Client: What is the starting design, and how does it sit on its target?

Consultant: The target is a universal stress protein from an Anaerolineales bacterium, or possibly one domain of it: MFNHVLVPLDGSAFAEAALPYALSLATQYKASLTLLRIVSPPRWQSMMEAESPELYEKLCQRAIQDAESYLLYKQEALEAEGFNIHIRVERGEPAAQTILDLAEAEKNDVIVMSTHGRSGLQRWMFGSVAERIIHHAHIPVLLVRPQLEEQES

The starting design is an 89-residue minibinder: DDDDEEEDFSAQRRQGLSLAKVIIEYLIKKYGPDKVNVSKYYEYYEDDDGDISLTVVFEVEIREDDGRETYTITVYEDGEVVVKYSRSQ

Here is the predicted structure of the unmutated complex.
Amino acid sequence: MFNHVLVPLDGSAFAEAALPYALSLATQYKASLTLLRIVSPPRWQSMMEAESPELYEKLCQRAIQDAESYLLYKQEALEAEGFNIHIRVERGEPAAQTILDLAEAEKNDVIVMSTHGRSGLQRWMFGSVAERIIHHAHIPVLLVRPQLEEQES
Amino acid sequence: DDDDEEEDFSAQRRQGLSLAKVIIEYLIKKYGPDKVNVSKYYEYYEDDDGDISLTVVFEVEIREDDGRETYTITVYEDGEVVVKYSRSQ
Repeated sequence: MFNHVLVPLDGSAFAEAALPYALSLATQYKASLTLLRIVSPPRWQSMMEAESPELYEKLCQRAIQDAESYLLYKQEALEAEGFNIHIRVERGEPAAQTILDLAEAEKNDVIVMSTHGRSGLQRWMFGSVAERIIHHAHIPVLLVRPQLEEQES
Repeated sequence: DDDDEEEDFSAQRRQGLSLAKVIIEYLIKKYGPDKVNVSKYYEYYEDDDGDISLTVVFEVEIREDDGRETYTITVYEDGEVVVKYSRSQ
């Protein structure tokens, strides 16, 4: 049923909360996982981004390299546990459309992702991407709420 | 160069610091090291929900004949990097 799982990540523990669920599917269905990072350069508040196209491209390249290192580390760890892991780093905005486009191109049959990811403010900000994916995805989506409050105390 | 405190930062923060270094190196190359002063400090940031996190701030000051330009590069705990530009005089 589920053979090709797509797992969007952003380097945060909140986004990584989806991994145990994706790994459960991989175990049950002998599925492969594609770990996806979407990168963008720093946000400029008070200067024209076009002022330095060279810097913008350098920042994108560094972000790609850093994302590749992060995903490669995850891939190596999970493959040592017997999982079949692929990695993808994409430059894309908006993030939701990039995720949807990749899922179609790679023929993923389920997206497993957290409702929470990173932000400049650190929490509860990934939700707009998840909402857009739910509204536009043509495949099943498994949304994971991080269990930061499972003890209620 | 002592990076012990930076090694205590999350992986996301270290990625943001990597981007900040690229910006700083670019500015030094563009203006020359004699015109560029870089200072680093830490700042607590409270978001709209009251959560407090530590930010790493680089102020890159560029001395020109007709004033100073300042790039403020803020690296948040989650690795977001925000750059602000200002000019005095």

Every structure and binding effect here is computed, not measured. The binder's first helix lies against target L55, K58, L59, R62 and D66, while its fourth strand pairs with the target's backbone at R43 and Q45. Each candidate is compared with the baseline, the best design so far.

Client: Binder S86, in the fourth strand, has no steady contact with the target. How would S86→T change engagement?

Consultant: Predicted engagement is about the same, so S86 stays. Threonine makes no lasting contact either, which probably explains the indifference.

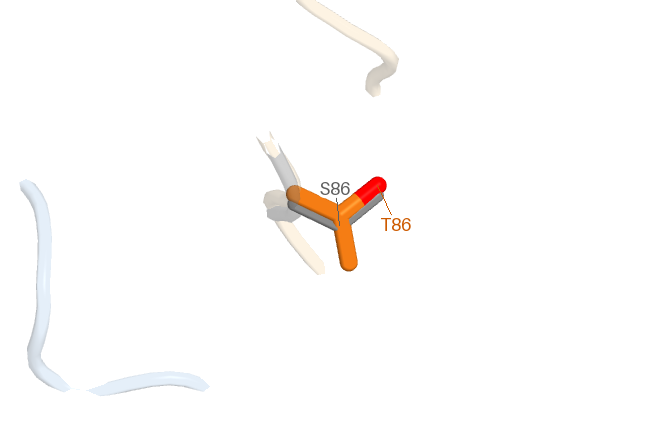
S86→T, with no target residue near enough to draw; close-ups show old side chains in gray, new ones in orange and target residues in blue. In every panel, a dashed line is a polar contact in that particular model; only those that persist from model to model count as bonds in the text.

Client: E80, in the same strand, forms a salt bridge with target R43. Does E80→Y bind less well than the baseline?

Consultant: Yes, far less well in the prediction, with no reliable pose. Losing the charge pair may be costly in this baseline, though that doesn't establish that an acid is essential.

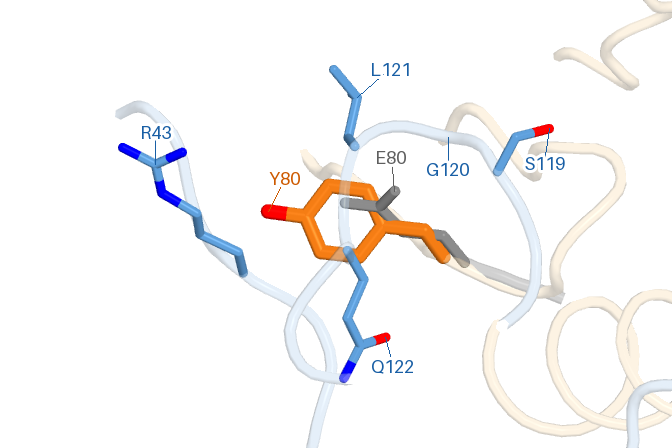
E80→Y with target R43, S119 and L121.

Client: Q12, in the first helix, rests against target G11 and S12. Does Q12→K tend to improve or spoil binding?

Consultant: It spoils predicted binding badly, leaving the binder's placement uncertain. A positive charge may be unwelcome near target R118.

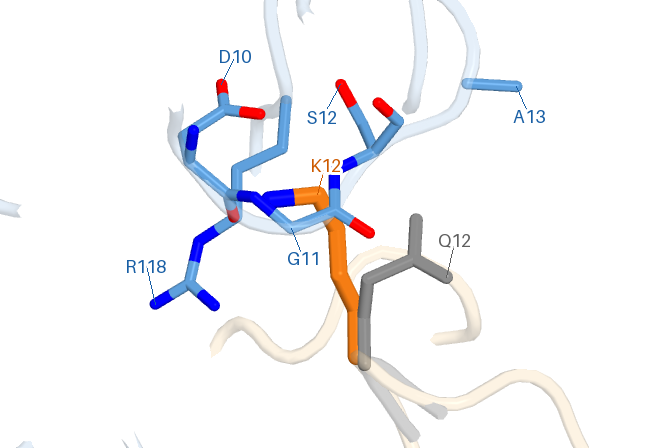
Q12→K overlaid on the baseline's pose, with target G11, S12 and R118.

Client: V81 touches target P42 and shares a backbone hydrogen bond with R43. Does V81→W damage the interface?

Consultant: Yes, binding is expected to suffer greatly, and no convincing complex emerges. Tryptophan is probably too bulky to let the strands pair.

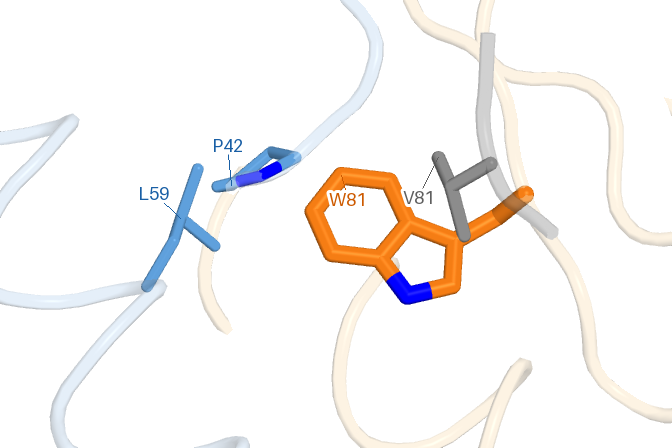
V81→W with target P42 and L59.

Client: How would Q12→R, E80→Y and V81→I together change engagement? The old residues meet target G11 and S12, R43, and P42, respectively.

Consultant: Computed engagement is far weaker, with no dependable pose. The set includes a swap that already fares badly and another positive charge at 12, but blame can't be apportioned.

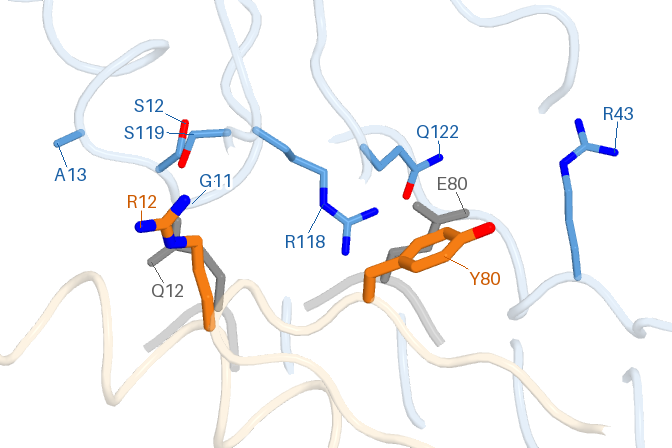
Q12→R and E80→Y with target G11, S12, R43 and R118.

Client: L19, in the first helix, nestles among target P42, L59, R62 and A63. Does L19→M bind less well?

Consultant: Yes, predicted binding is worse, and the pose becomes uncertain. Branched leucine may fill that hollow better than a longer, more flexible methionine.

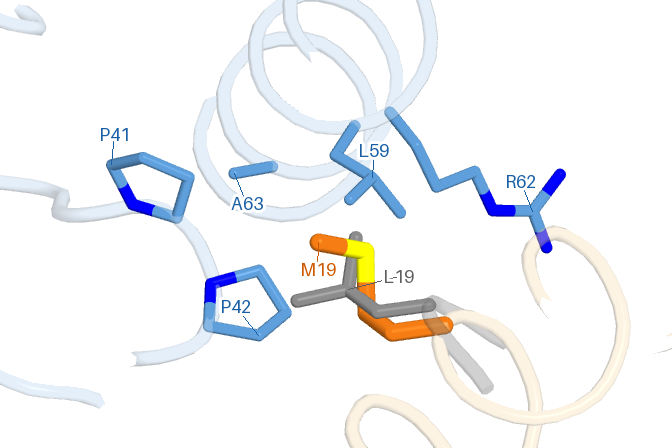
L19→M with target P42, L59, R62 and A63.

Client: A turn along, I23 leans on target L59. Does I23→A improve or spoil binding?

Consultant: It improves predicted binding, and this candidate becomes the baseline. Alanine only grazes target L55 and L59, while binder V82 gains contact with R43 and binder L19 loses P42. The smaller side chain may let the binder settle differently, but the contacts don't clearly explain the gain.

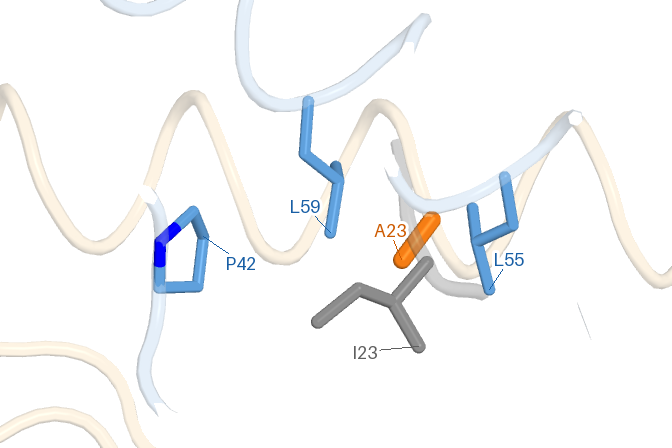
I23→A with target P42, L55 and L59.

Client: In this baseline, Y26 hydrogen-bonds to target E54 and lies against E54, L55 and K58. Does Y26→F damage the interface?

Consultant: No, predicted binding holds about level, so Y26 stays. Phenylalanine keeps the same neighbors without the hydrogen bond, though binder L19 slips off target L59. The hydroxyl seems to add little.

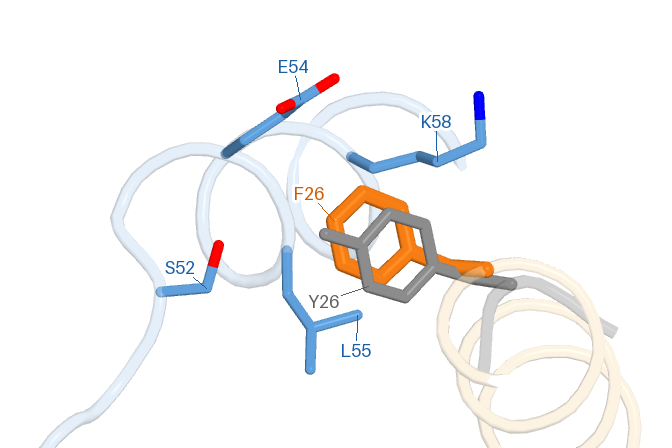
Y26→F with target E54, L55 and K58.

Client: V83 pairs with the backbone of target R43 and Q45 and touches W44. How would V83→W change engagement?

Consultant: Modelled engagement drops sharply, with no trustworthy pose. A large ring probably crowds the strand pairing.

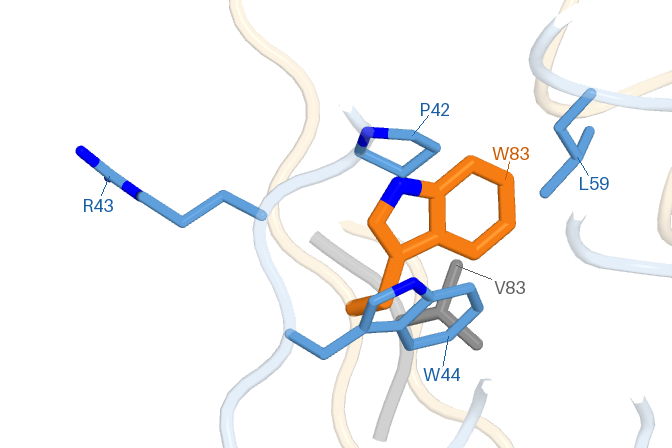
V83→W with target P42, R43, W44 and L59.

Client: Q15, in the first helix, hydrogen-bonds to target R37 and touches D66. Does Q15→Y bind less well?

Consultant: Yes, it is predicted to be worse. Tyrosine hydrogen-bonds to D66 but gives up R37. Binder S18 loses its own bond to D66, and binder Q12 leaves target G11 and S12, so the ring appears to unsettle its neighbors.

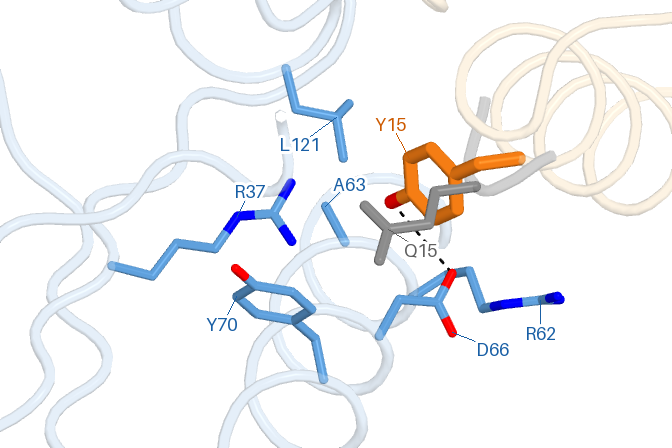
Q15→Y with target R37, R62, D66 and Y70.

Client: Back at V83, with its backbone bonds and contact with target W44, does V83→F improve or spoil binding?

Consultant: It spoils predicted binding, though less than tryptophan does. The backbone bonds survive, and the ring reaches target P42, W44, M48 and L59. The extra contacts don't account for the decline; the fit may be strained.

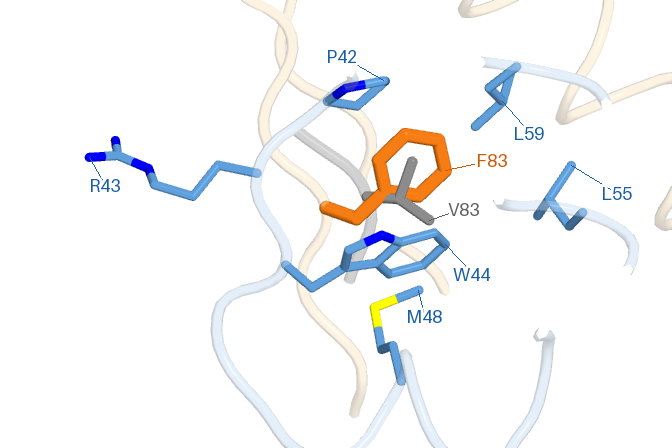
V83→F with target P42, W44, M48 and L59.

Client: A23 grazes target L55 and L59, Y26 meets E54, L55 and K58, and V83 touches W44. Do A23→H, Y26→P and V83→T together damage the interface?

Consultant: Yes, predicted binding suffers severely, and the binder finds no clear placement. Proline could disrupt the helix and histidine restores bulk at 23, but neither is tested alone.

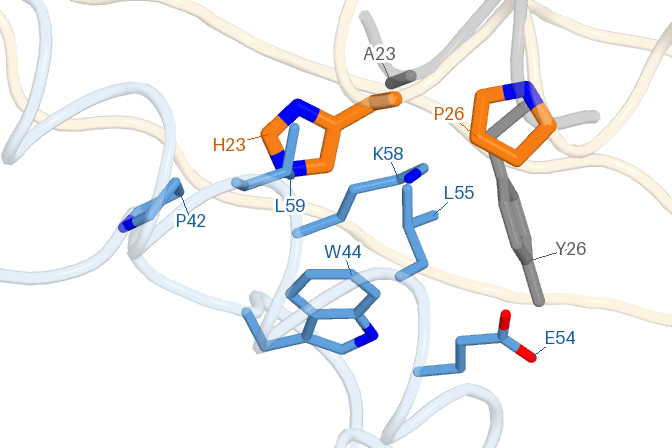
Y26→P and A23→H overlaid on the baseline's pose, with target E54, L55, K58 and L59.

Client: How would Q15→E change engagement, given that glutamine bonds to target R37 and touches D66?

Consultant: It strengthens predicted engagement and joins A23 in the baseline. Glutamate forms salt bridges with both R37 and R118. Binder Q12 trades target G11 for R118, and binder D78 gains a backbone hydrogen bond to R118. A negative charge of glutamine's size likely suits the paired arginines.

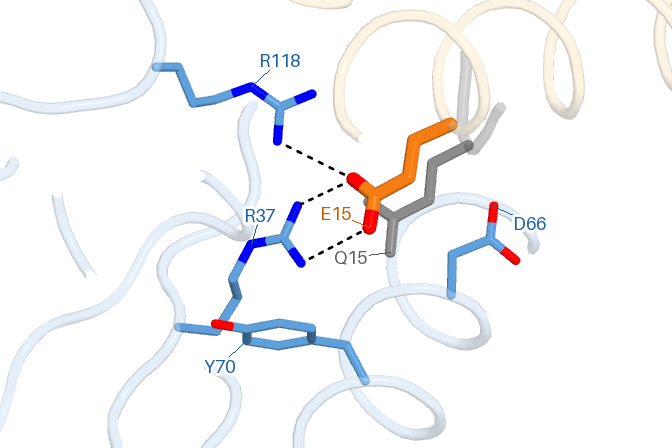
Q15→E with target R37, D66, Y70 and R118.

Client: S18 hydrogen-bonds to target R62 and D66, K30 has no steady partner, and V82 touches Q45. Does the candidate with S18→T, K30→Q and V82→T bind less well?

Consultant: Yes, the prediction is worse. T18 only brushes R62 and D66, Q30 makes no lasting contact, and T82 touches R43 and Q45. Binder L19 also loses target L59. Serine's lost hydrogen bonds are a plausible cause, but the swaps aren't separated.

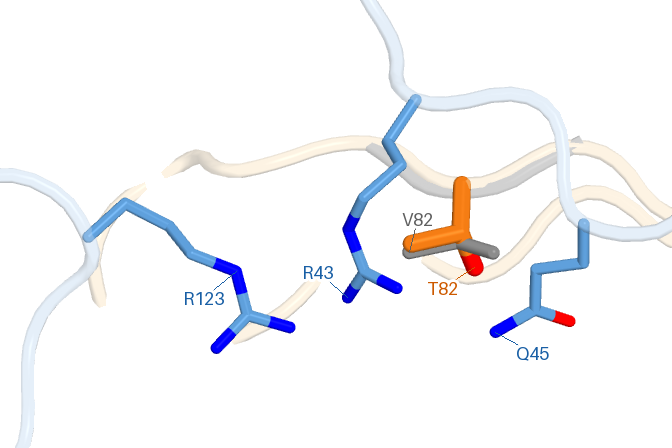
V82→T with target R43, Q45 and R123.

Client: Q12 now touches target S12 and R118, E15 bridges R37 and R118, and V83 still meets W44. Do Q12→N, E15→R and V83→Y improve or spoil binding?

Consultant: Together they spoil predicted binding badly, with no credible pose. Arginine at 15 would face like charges, and 83 again carries a ring. Either could contribute, as could the shorter side chain at 12.

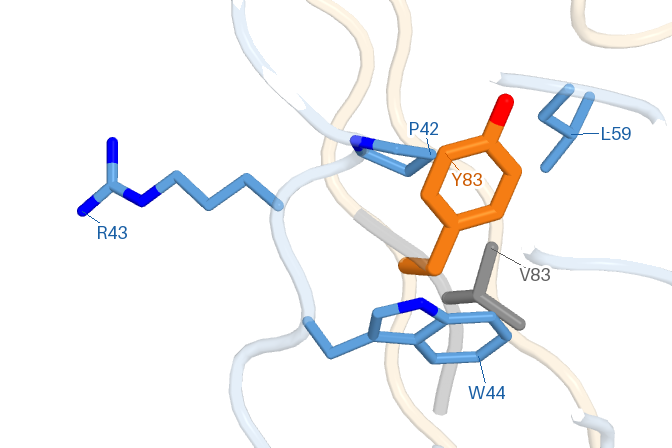
V83→Y with target P42, R43, W44 and L59.

Client: Does E80→D, which shortens the side chain bridging to target R43, damage the interface?

Consultant: No, binding is expected to hold about steady, so E80 stays. Aspartate keeps the salt bridge, though binder D78 stops resting against target R118. Either acid seems long enough.

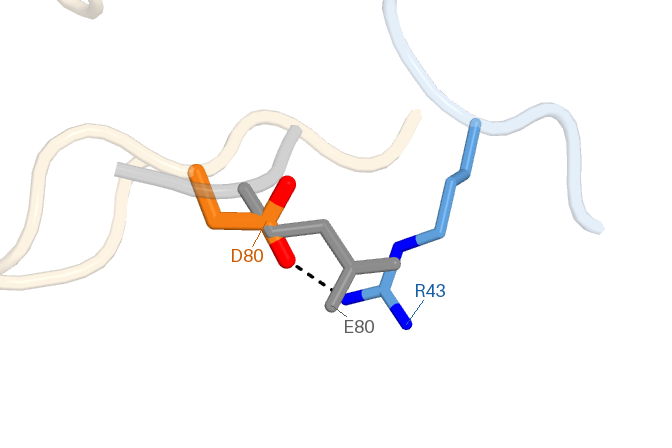
E80→D with target R43.

Client: E80 pairs with target R43, Y85 now touches M48, and R87 has no steady contact. How would E80→Y, Y85→Q and R87→F, all in the fourth strand, change engagement?

Consultant: They strengthen predicted engagement, and all three enter the baseline. Y80 lies against target R43 and L121. Q85 hydrogen-bonds to W44 and pairs with the backbone of Q45. F87 makes no lasting contact, while binder A23 gains contact with target L55.

Firmer strand pairing may help, but no single swap can take the credit. E80→Y alone fares far worse in the starting design, so its effect appears to depend on its companions or on the changed baseline.

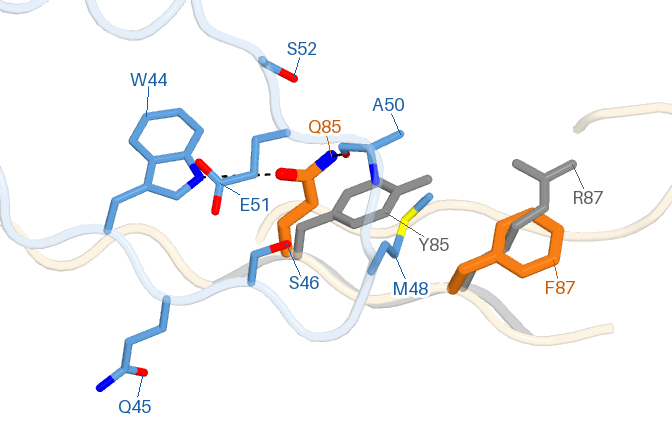
Y85→Q and R87→F with target W44, Q45, S46 and M48.

Client: Which design is best overall?

Consultant: The one carrying Q15→E, I23→A, E80→Y, Y85→Q and R87→F, which has a confidently modelled interface and is predicted to bind far better than the start: DDDDEEEDFSAQRREGLSLAKVAIEYLIKKYGPDKVNVSKYYEYYEDDDGDISLTVVFEVEIREDDGRETYTITVYEDGYVVVKQSFSQ

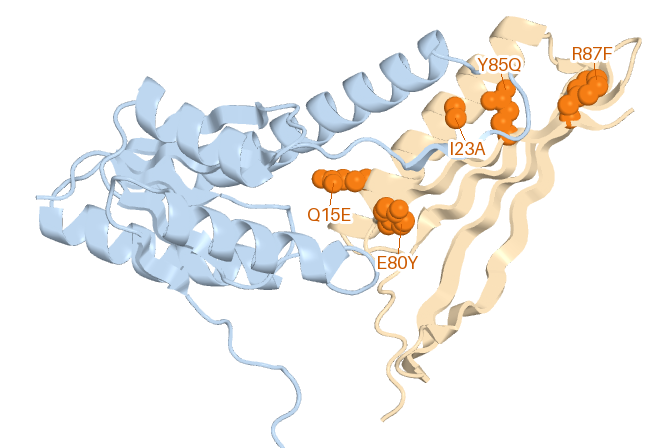
The final complex, with the target in pale blue, the binder in pale orange and side chains that differ from the start as orange spheres.

Client: What does this target want from a binder?

Consultant: The predictions favor a helix with an acid at 15 facing target R37 and R118, serine at 18 bonding to R62 and D66, and leucine at 19 against P42, R62 and A63. They prefer small alanine to isoleucine at 23, and accept tyrosine or phenylalanine at 26, beside target L55 and K58.

They also favor a strand paired with target R43 and Q45, with compact valines at 81 and 83. Position 80 can meet R43 with either acid or, in the setting of the final design, with tyrosine. That design also has glutamine at 85 bonding to target W44.

The predictions argue against positive charge at 12 and probably 15, methionine at 19, and aromatic rings at 15, 81 or 83, even where a ring adds contacts.